The target is a bacterial KaiB domain-containing protein: MSKKPRDKTATYDRALAKADAQVYVLRLCISGMTPRSRAALVNLKKICETYLKGQYQLEVIDLYQQPGLAAKHQILATPTLLKTVPPPLRRLIGDLSDTTGSLRRLGVSVETKAT

The starting binder is a nanobody, numbered sequentially along its chain: EVQLVESGGGLVQAGDSLRLSCTASGRTSSIYSVAWFRQAPGKEREFVSVIRLSDGRTDYADSVRGRFSISADSAKNTVYLQMNSLKPEDTAVYYCAVSLIRLSGPSTDAIFFSHWGQGTQVTVSS

This is the structural model for those sequences.
């Protein structure tokens, strides 16, 4: 949620949001909730809430429930994270345990936390 | 930030009914689904029921299907669990939880839920 009512800063916040407000469309494809898929989801939730808060839409797709989507999205292994927005398309296979590598491959700019 | 407050728990006799409420506040527009979980002493937390807010689809644990009913009142940011025909086995702390993750089907796994209430005790005497 935005700050308190967005009055005096609302126009500036909207301009900043337009400049920074990329919505990341992310789909985590799994084949049941295996230990590796559980780890991927834990790591992905951390990435989203730490670096993409308010800027993501996350879907989890269980290919046992929707098997046609594996072919549609060319998913060869699970877990696989698919980022379609913003372009280009990225596929990250595995449990996403390398946070820095995952952010780089997703094209996510990391703000320095030291300050 | 999403905050959840459960209410409606208590001590009842077998066969009685109770209605639990879960009221959400804060950034409620990000909530995709709301679930109830429960935990009896010495046992693992288990799924009870879930409602997907986008279309109202629901799911239930087999142990409560036909006896419990979940519903939502979006105008009040509140989800209800109507518990009928209560049994001593239903005794537990009941937790409301929300998910910010879209699923293709209903989710029963706690890993999909990120914000949890503090719980409300339901005790069913035999």
């Amino acid at each position: 949620m935005s700050k308190k009512p967005r009055d005096k800063t609302a126009t500036y916040d909207r301009a900043l949001a337009k400049a920074d407000a990329q919505v990341y469309v992310l789909r985590l494809c799994i084949s049941g909730m295996t230990p590796r898929s559980r780890a991927a989801l834990v790591n992905l939730k951390k990435i989203c809430e730490t670096y993409l808060k308010g800027q993501y839409q996350l879907e989890v797709i269980d290919l046992y429930q929707q098997p046609g989507l594996a072919a549609k999205h060319q998913i060869l292994a699970t877990p696989t994270l698919l980022k379609t927005v913003p372009p280009p398309l990225r596929r990250l296979i595995g449990d996403l345990s390398d946070t820095t590598g995952s952010l780089r491959r997703l094209g996510v700019s990391v703000e320095t936390k030291a300050t | 930030e999403v905050q959840l407050v459960e209410s409606g728990g208590g001590l009842v006799q077998a066969g009685d009914s109770l209605r639990l409420s879960c009221t959400a506040s804060g950034r409620t527009s990000s909530i995709y689904s709301v679930a109830w979980f429960r935990q009896a002493p010495g046992k693992e937390r288990e799924f009870v029921s879930v409602i997907r807010l986008s279309d109202g689809r629901t799911d239930y644990a087999d142990s409560v299907r036909g006896r419990f009913s979940i519903s939502a009142d979006s105008a009040k940011n509140t989800v209800y669990l109507q518990m009928n025909s209560l049994k001593p086995e239903d005794t537990a702390v009941y937790y409301c939880a929300v998910s910010l993750i879209r699923l293709s089907g209903p989710s029963t796994d706690a890993i999909f839920f990120s914000h949890w209430g503090q719980g409300t005790q339901v005790t069913v005497s035999s």

All structures and binding effects here are computed rather than measured, and may be mistaken.

## Round 1

The binder receives histidine in place of Arg27 in CDR1, and glycine and valine in place of Leu100 and Ile101 in CDR3. Computed binding goes down sharply. Ile101 originally packs against target Lys45, Leu58, Glu59 and Val60, with Leu100 grazing Leu58. Shortening both may strip away nonpolar surface, but the variant has no reliable pose, and the starting design remains the parent sequence.

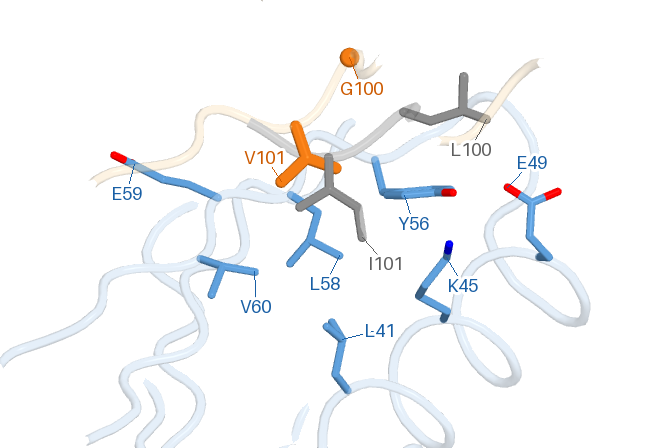
Valine for Ile101 and glycine for Leu100 near target Lys45, Leu58 and Val60, with old side chains gray, new ones orange and target residues blue. Only one of the repeated predictions is pictured each time, with dashes for its possible hydrogen bonds; the text follows the consensus of the predictions, so the two can differ.

## Round 2

CDR3 takes valine in place of Ile101, alanine in place of Ser104, and leucines in place of Gly105 and Asp109. Predicted affinity decreases greatly, and no dependable pose emerges. Leucine cannot reproduce Asp109's salt bridge to target Arg38, a plausible cost alongside the smaller side chain at 101.

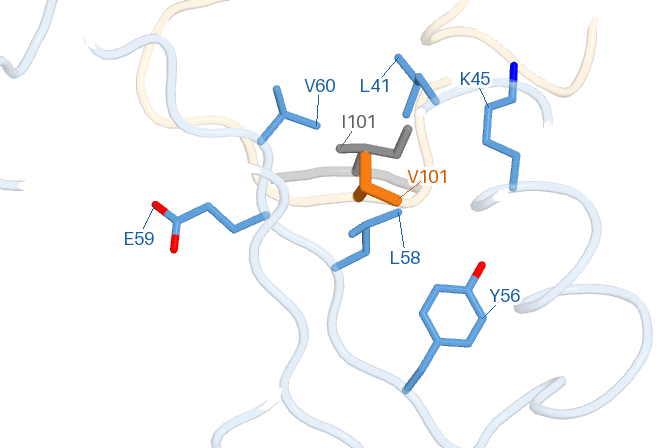
Valine for Ile101, overlaid on the parent pose near target Leu58 and Val60.

## Round 3

Lysine in place of Gly105, in CDR3, is predicted to be beneficial. Glycine makes no lasting contact, whereas lysine packs against target Gln65, probably because its long side chain can span the gap. This variant becomes the parent sequence.

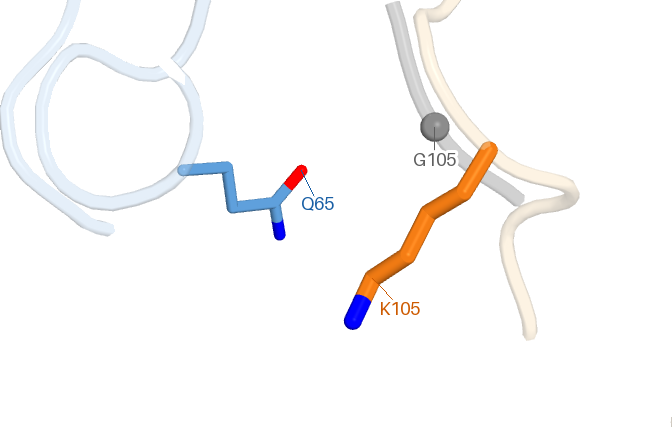
Lysine for Gly105 beside target Gln65.

## Round 4

With serine in place of Arg27 and leucines in place of Lys105 and Ile111 (CDR3), predicted binding is greatly reduced. Arg27's salt bridge to target Glu49, present in the parent sequence, disappears, and Leu105 only brushes Gln65. Leu111 still meets the target helix at Arg38, Leu41 and Val42, though its different branching could fit less well. Lys105 and the other original residues stay.

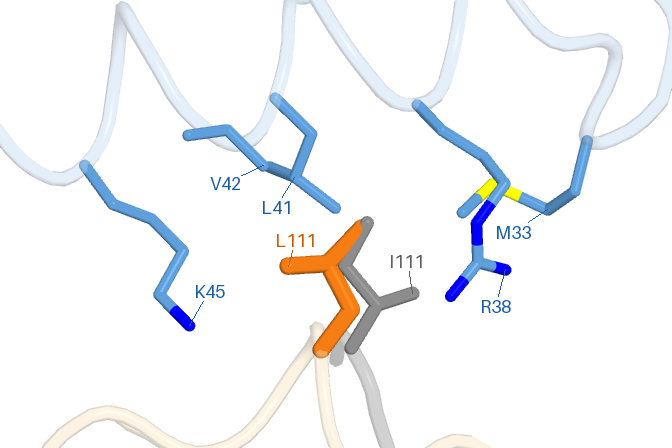
Leucine for Ile111 against target Arg38, Leu41 and Val42.

## Round 5

Lysine in place of Arg52 and alanine in place of Arg57, both in CDR2, accompany alanine in place of Ser104. Predicted affinity increases, and all three are carried forward.

The contacts do not explain the gain. Neither CDR2 position engages the target, and Ala104 gives up serine's hydrogen bonds to target Gln65 and Gln66. As the pose shifts, binder Ile101 also loses contact with target Glu59, and binder Phe113 its backbone hydrogen bond to target Lys45.

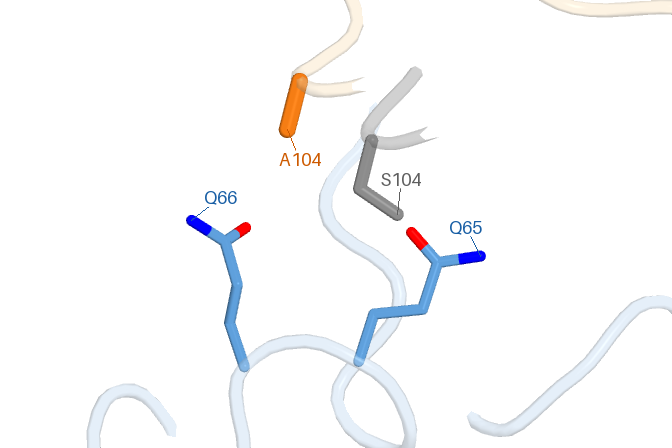
Alanine for Ser104 near target Gln65 and Gln66.

## Round 6

Tyrosine in place of Phe113, in CDR3, leaves predicted binding unchanged. Either ring only skims target Lys45, so the added hydroxyl seems to have little to offer. Phenylalanine is retained.

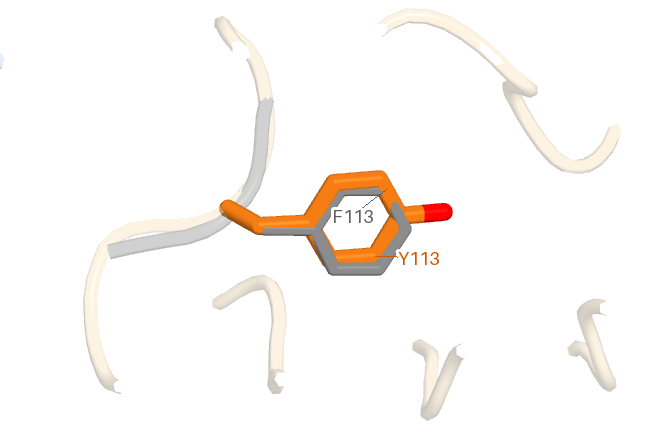
Tyrosine for Phe113, with no target residue close enough to draw.

## Round 7

This variant has histidine in place of Tyr32 (CDR1), arginine in place of Ala57, and glycines in place of Ala104 and Lys105. It is expected to be a weaker binder and is set aside. Light contacts with target Gln57, Gln66 and Gln65 vanish, although binder Ile101 regains Glu59 in a shifted pose. Two adjacent glycines may also leave CDR3 too flexible.

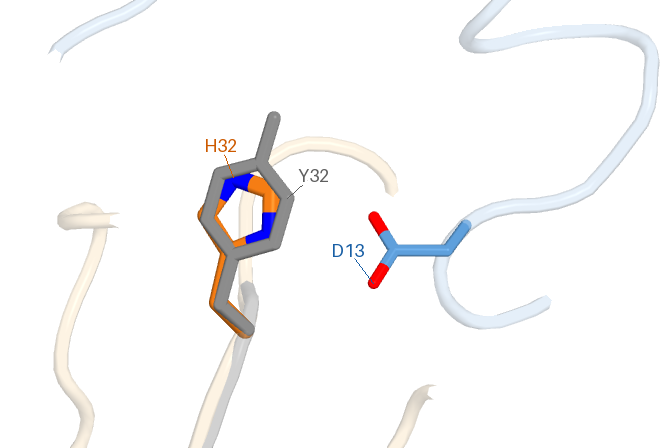
Histidine for Tyr32 near target Asp13, with the old binder overlaid on the new pose.

## Round 8

Isoleucine in place of Ser29 (CDR1), valine in place of Ile101 and leucine in place of Phe113 are together predicted to be deleterious. The pose moves, and Val101 keeps target Leu58 and Val60 but no longer reaches Lys45. That loss may outweigh Leu113's backbone hydrogen bond to Lys45 and a new contact between binder Arg27 and target Gly54. The parent sequence stands.

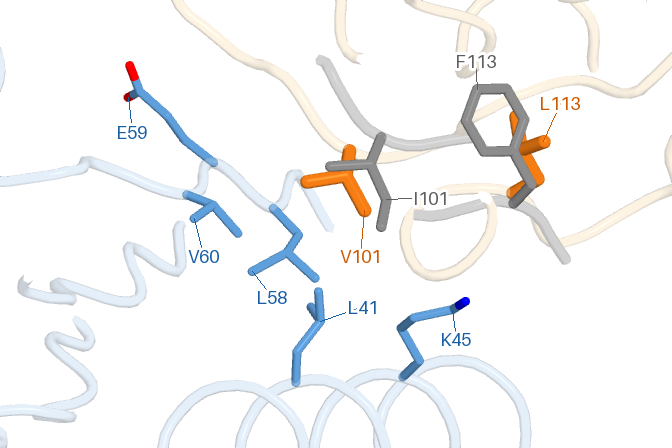
Valine for Ile101 and leucine for Phe113 near target Lys45, Leu58 and Val60.

## Round 9

With aspartate in place of Phe113, computed binding goes down steeply, leaving no credible pose. An acid might seem a natural partner for target Lys45, and phenylalanine's faint contact there hardly explains such a loss. Since tyrosine is tolerated, the ring may instead support the conformation of CDR3.

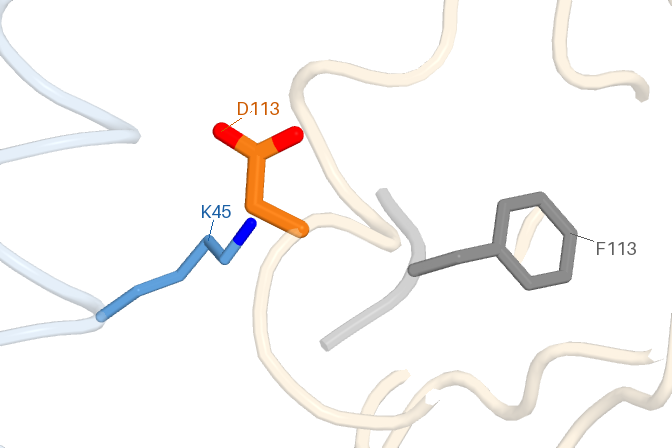
Aspartate for Phe113, overlaid on the parent pose near target Lys45.

## Round 10

Glycine in place of Ala104, this time alone, reduces predicted binding. The slight contact with target Gln66 is lost and the pose shifts. Alanine's methyl group probably supplies some packing while restraining the backbone, and it is kept.

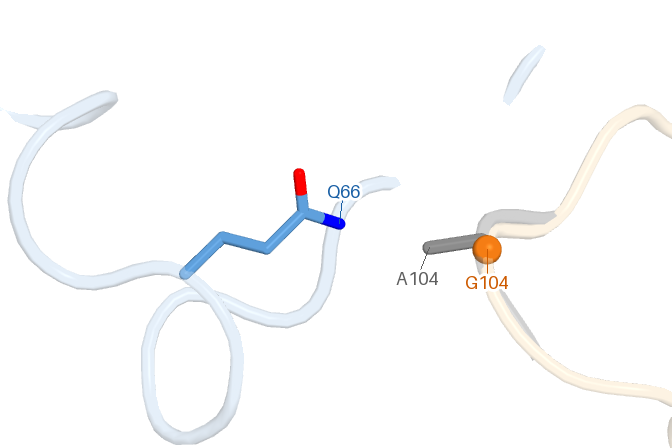
Glycine for Ala104 near target Gln66.

## Round 11

CDR3 receives asparagines in place of Phe112 and Phe113, and glycine in place of Ser114. Predicted affinity decreases drastically, with no reliable pose. Phe112 normally lies against target Met33, Leu41 and Val60, a hydrophobic patch that a small polar amide should cover poorly. Losing the ring at 113 may contribute too.

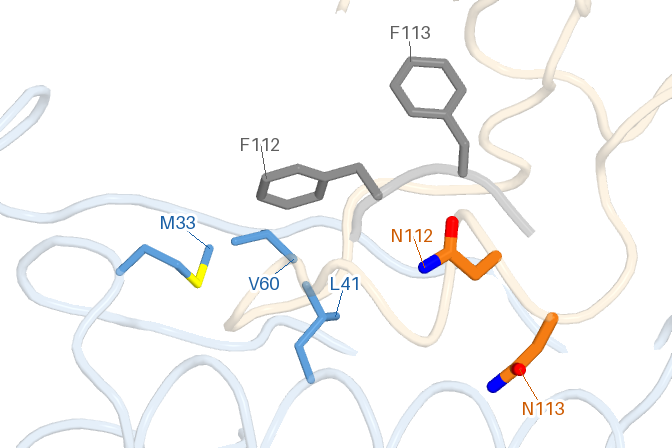
Asparagines for Phe112 and Phe113, overlaid on the parent pose near target Met33, Leu41 and Val60.

## Round 12

Glutamate in place of Ser29 and phenylalanine in place of Tyr32 join aspartate in place of Ile111 and glutamate in place of Phe112. The result is expected to be a far weaker binder, and its pose is unresolved. Ile111 and Phe112 jointly cover target Met33, Leu41, Val42 and Val60. Burying carboxylates there would probably cost more than nearby Arg38 and Lys45 could repay.

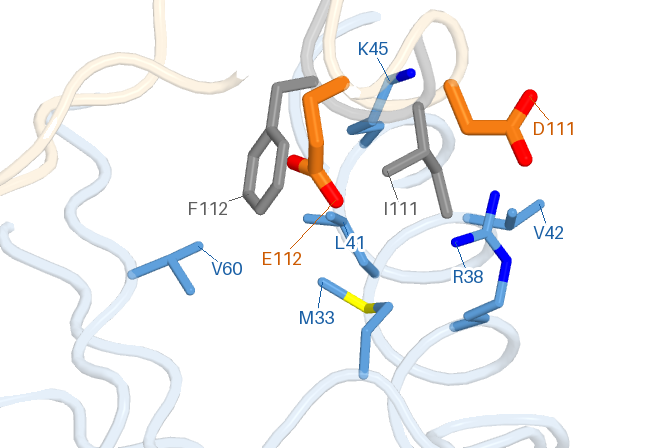
Aspartate for Ile111 and glutamate for Phe112, overlaid on the parent pose near target Met33, Leu41 and Val42.

## Round 13

The replacements are threonine in place of Tyr32, glutamate in place of Leu53 (CDR2), valine in place of Ile101 and phenylalanine in place of Leu103 (CDR3). Computed binding goes down markedly, so none is adopted. In a shifted pose, Val101 keeps its target partners, Phe103 adds Asp62 to Val60, and Thr32 loses a faint touch on Gln57. These modest changes leave the size of the drop unexplained.

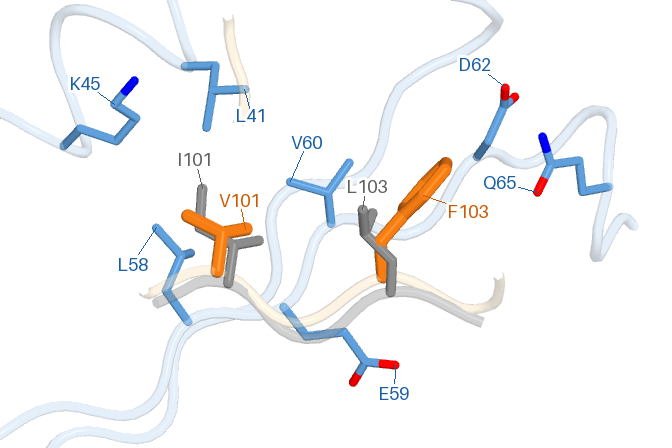
Valine for Ile101 and phenylalanine for Leu103 near target Leu58, Val60 and Asp62.

## Round 14

Arginine in place of Ile111 is predicted to be strongly deleterious, and no trustworthy pose remains. Isoleucine nestles among target Met33, Arg38, Leu41 and Val42, with a backbone hydrogen bond to Lys45. Arginine is probably too long and polar for this site, and brings positive charge between two basic residues.

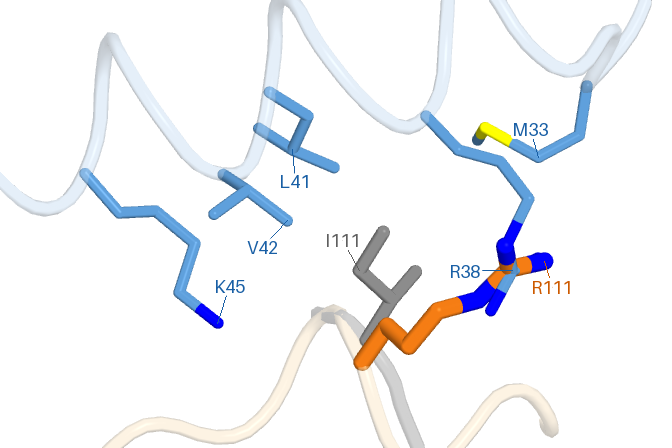
Arginine for Ile111, overlaid on the parent pose near target Arg38, Leu41 and Lys45.

## Round 15

Alanine in place of Ser29 is predicted to be neutral. Although the pose shifts, neither residue holds a steady target contact, which suggests that the hydroxyl matters little. Serine stays.

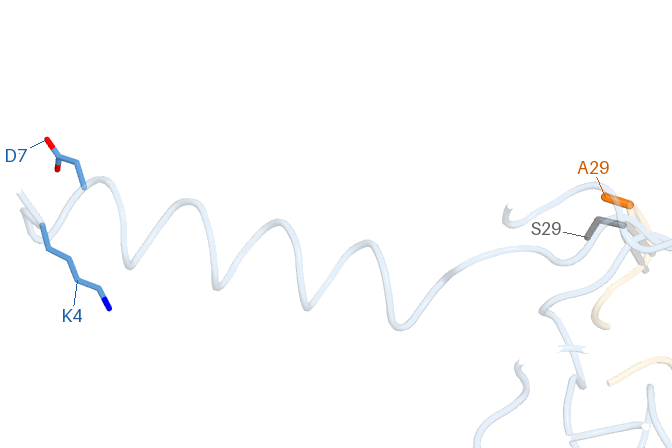
Alanine for Ser29 near target Lys4 and Asp7.

## Round 16

Asparagines in place of Leu53 and Lys105 come with tryptophan in place of Arg102 (CDR3) and valine in place of Ile111. Predicted affinity decreases, and the parent sequence is kept. Trp102 preserves the backbone hydrogen bonds to target Leu58 and Val60, while Asn105 and binder Phe113 gain hydrogen bonds to Gln65 and Lys45, respectively. The shorter Val111, however, loses target Met33 and Val42, so poorer packing may outweigh the new bonds.

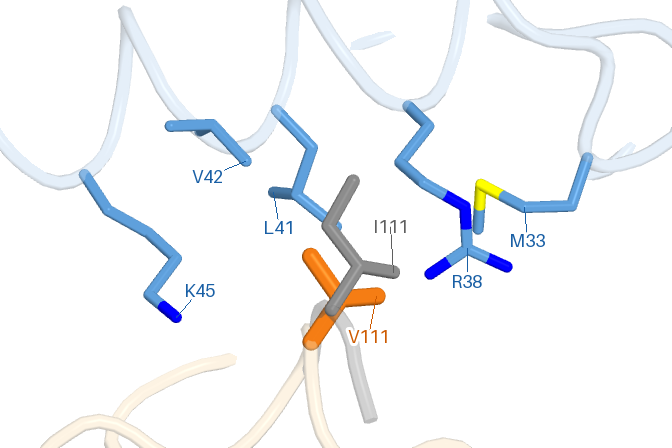
Valine for Ile111 near target Met33, Leu41 and Val42.

## Round 17

With valine in place of Thr28, in CDR1, predicted binding is essentially unchanged. The two side chains have similar shapes, and neither engages the target consistently. Threonine is retained.

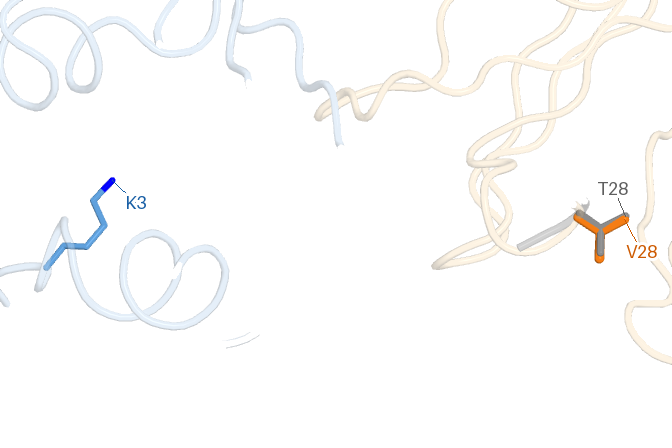
Valine for Thr28 near target Lys3.

## Round 18

The binder takes glutamine in place of Tyr32 and, in CDR3, threonine in place of Leu100, serine in place of Thr108 and tyrosine in place of Phe112. Predicted binding is improved, and all four are kept.

Tyr112 maintains aromatic packing on target Met33, Leu41 and Val60. Thr100 only grazes Leu58, while Gln32 and Ser108 make no steady contact. The pose shifts, restoring binder Ile101's contact with target Glu59 but breaking binder Arg27's salt bridge to target Glu49. The loop may sit better overall, though no single replacement can be credited.

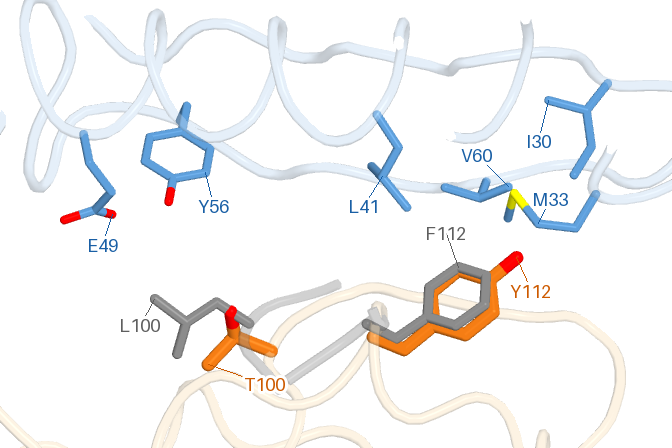
Tyrosine for Phe112 and threonine for Leu100 near target Met33, Leu41, Tyr56 and Val60.

## The resulting design

Combining rounds 3, 5 and 18 gives the best design, with a confidently modelled interface and much higher predicted affinity than the start: EVQLVESGGGLVQAGDSLRLSCTASGRTSSIQSVAWFRQAPGKEREFVSVIKLSDGATDYADSVRGRFSISADSAKNTVYLQMNSLKPEDTAVYYCAVSTIRLAKPSSDAIYFSHWGQGTQVTVSS

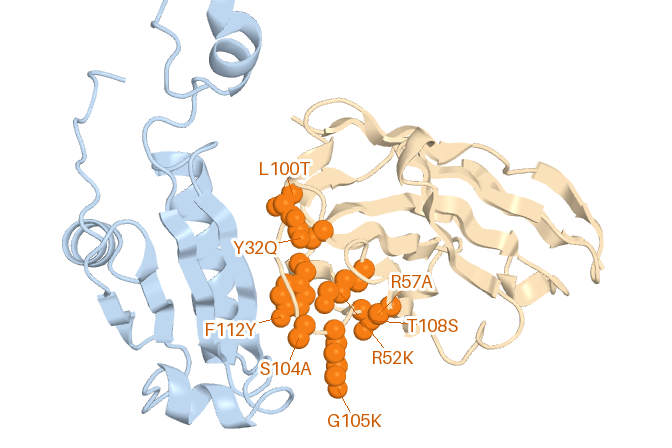
The final complex, with the target pale blue, the binder pale orange and side chains that differ from the start as orange spheres.

## What the target favors

The predictions favor an interface carried by CDR3. Binder Ile101 and Leu103 supply aliphatic packing on the target strand from Leu58 to Val60, while the backbone of Arg102 hydrogen-bonds to it. Every variant with valine at 101 fares worse, though always alongside other replacements.

Against the target helix, the models favor isoleucine at binder position 111, an aromatic ring at 112 to cover Met33, Leu41 and Val60, and Asp109 to pair with Arg38. At the edge, alanine at 104 and lysine at 105 are each preferred to glycine, and 113 accepts phenylalanine or tyrosine.

The changes to avoid, on these predictions, are charged or small polar side chains at 111 to 113 and glycines at 104 and 105. Extra hydrogen bonds are no guarantee of better computed binding, especially when nonpolar packing is lost.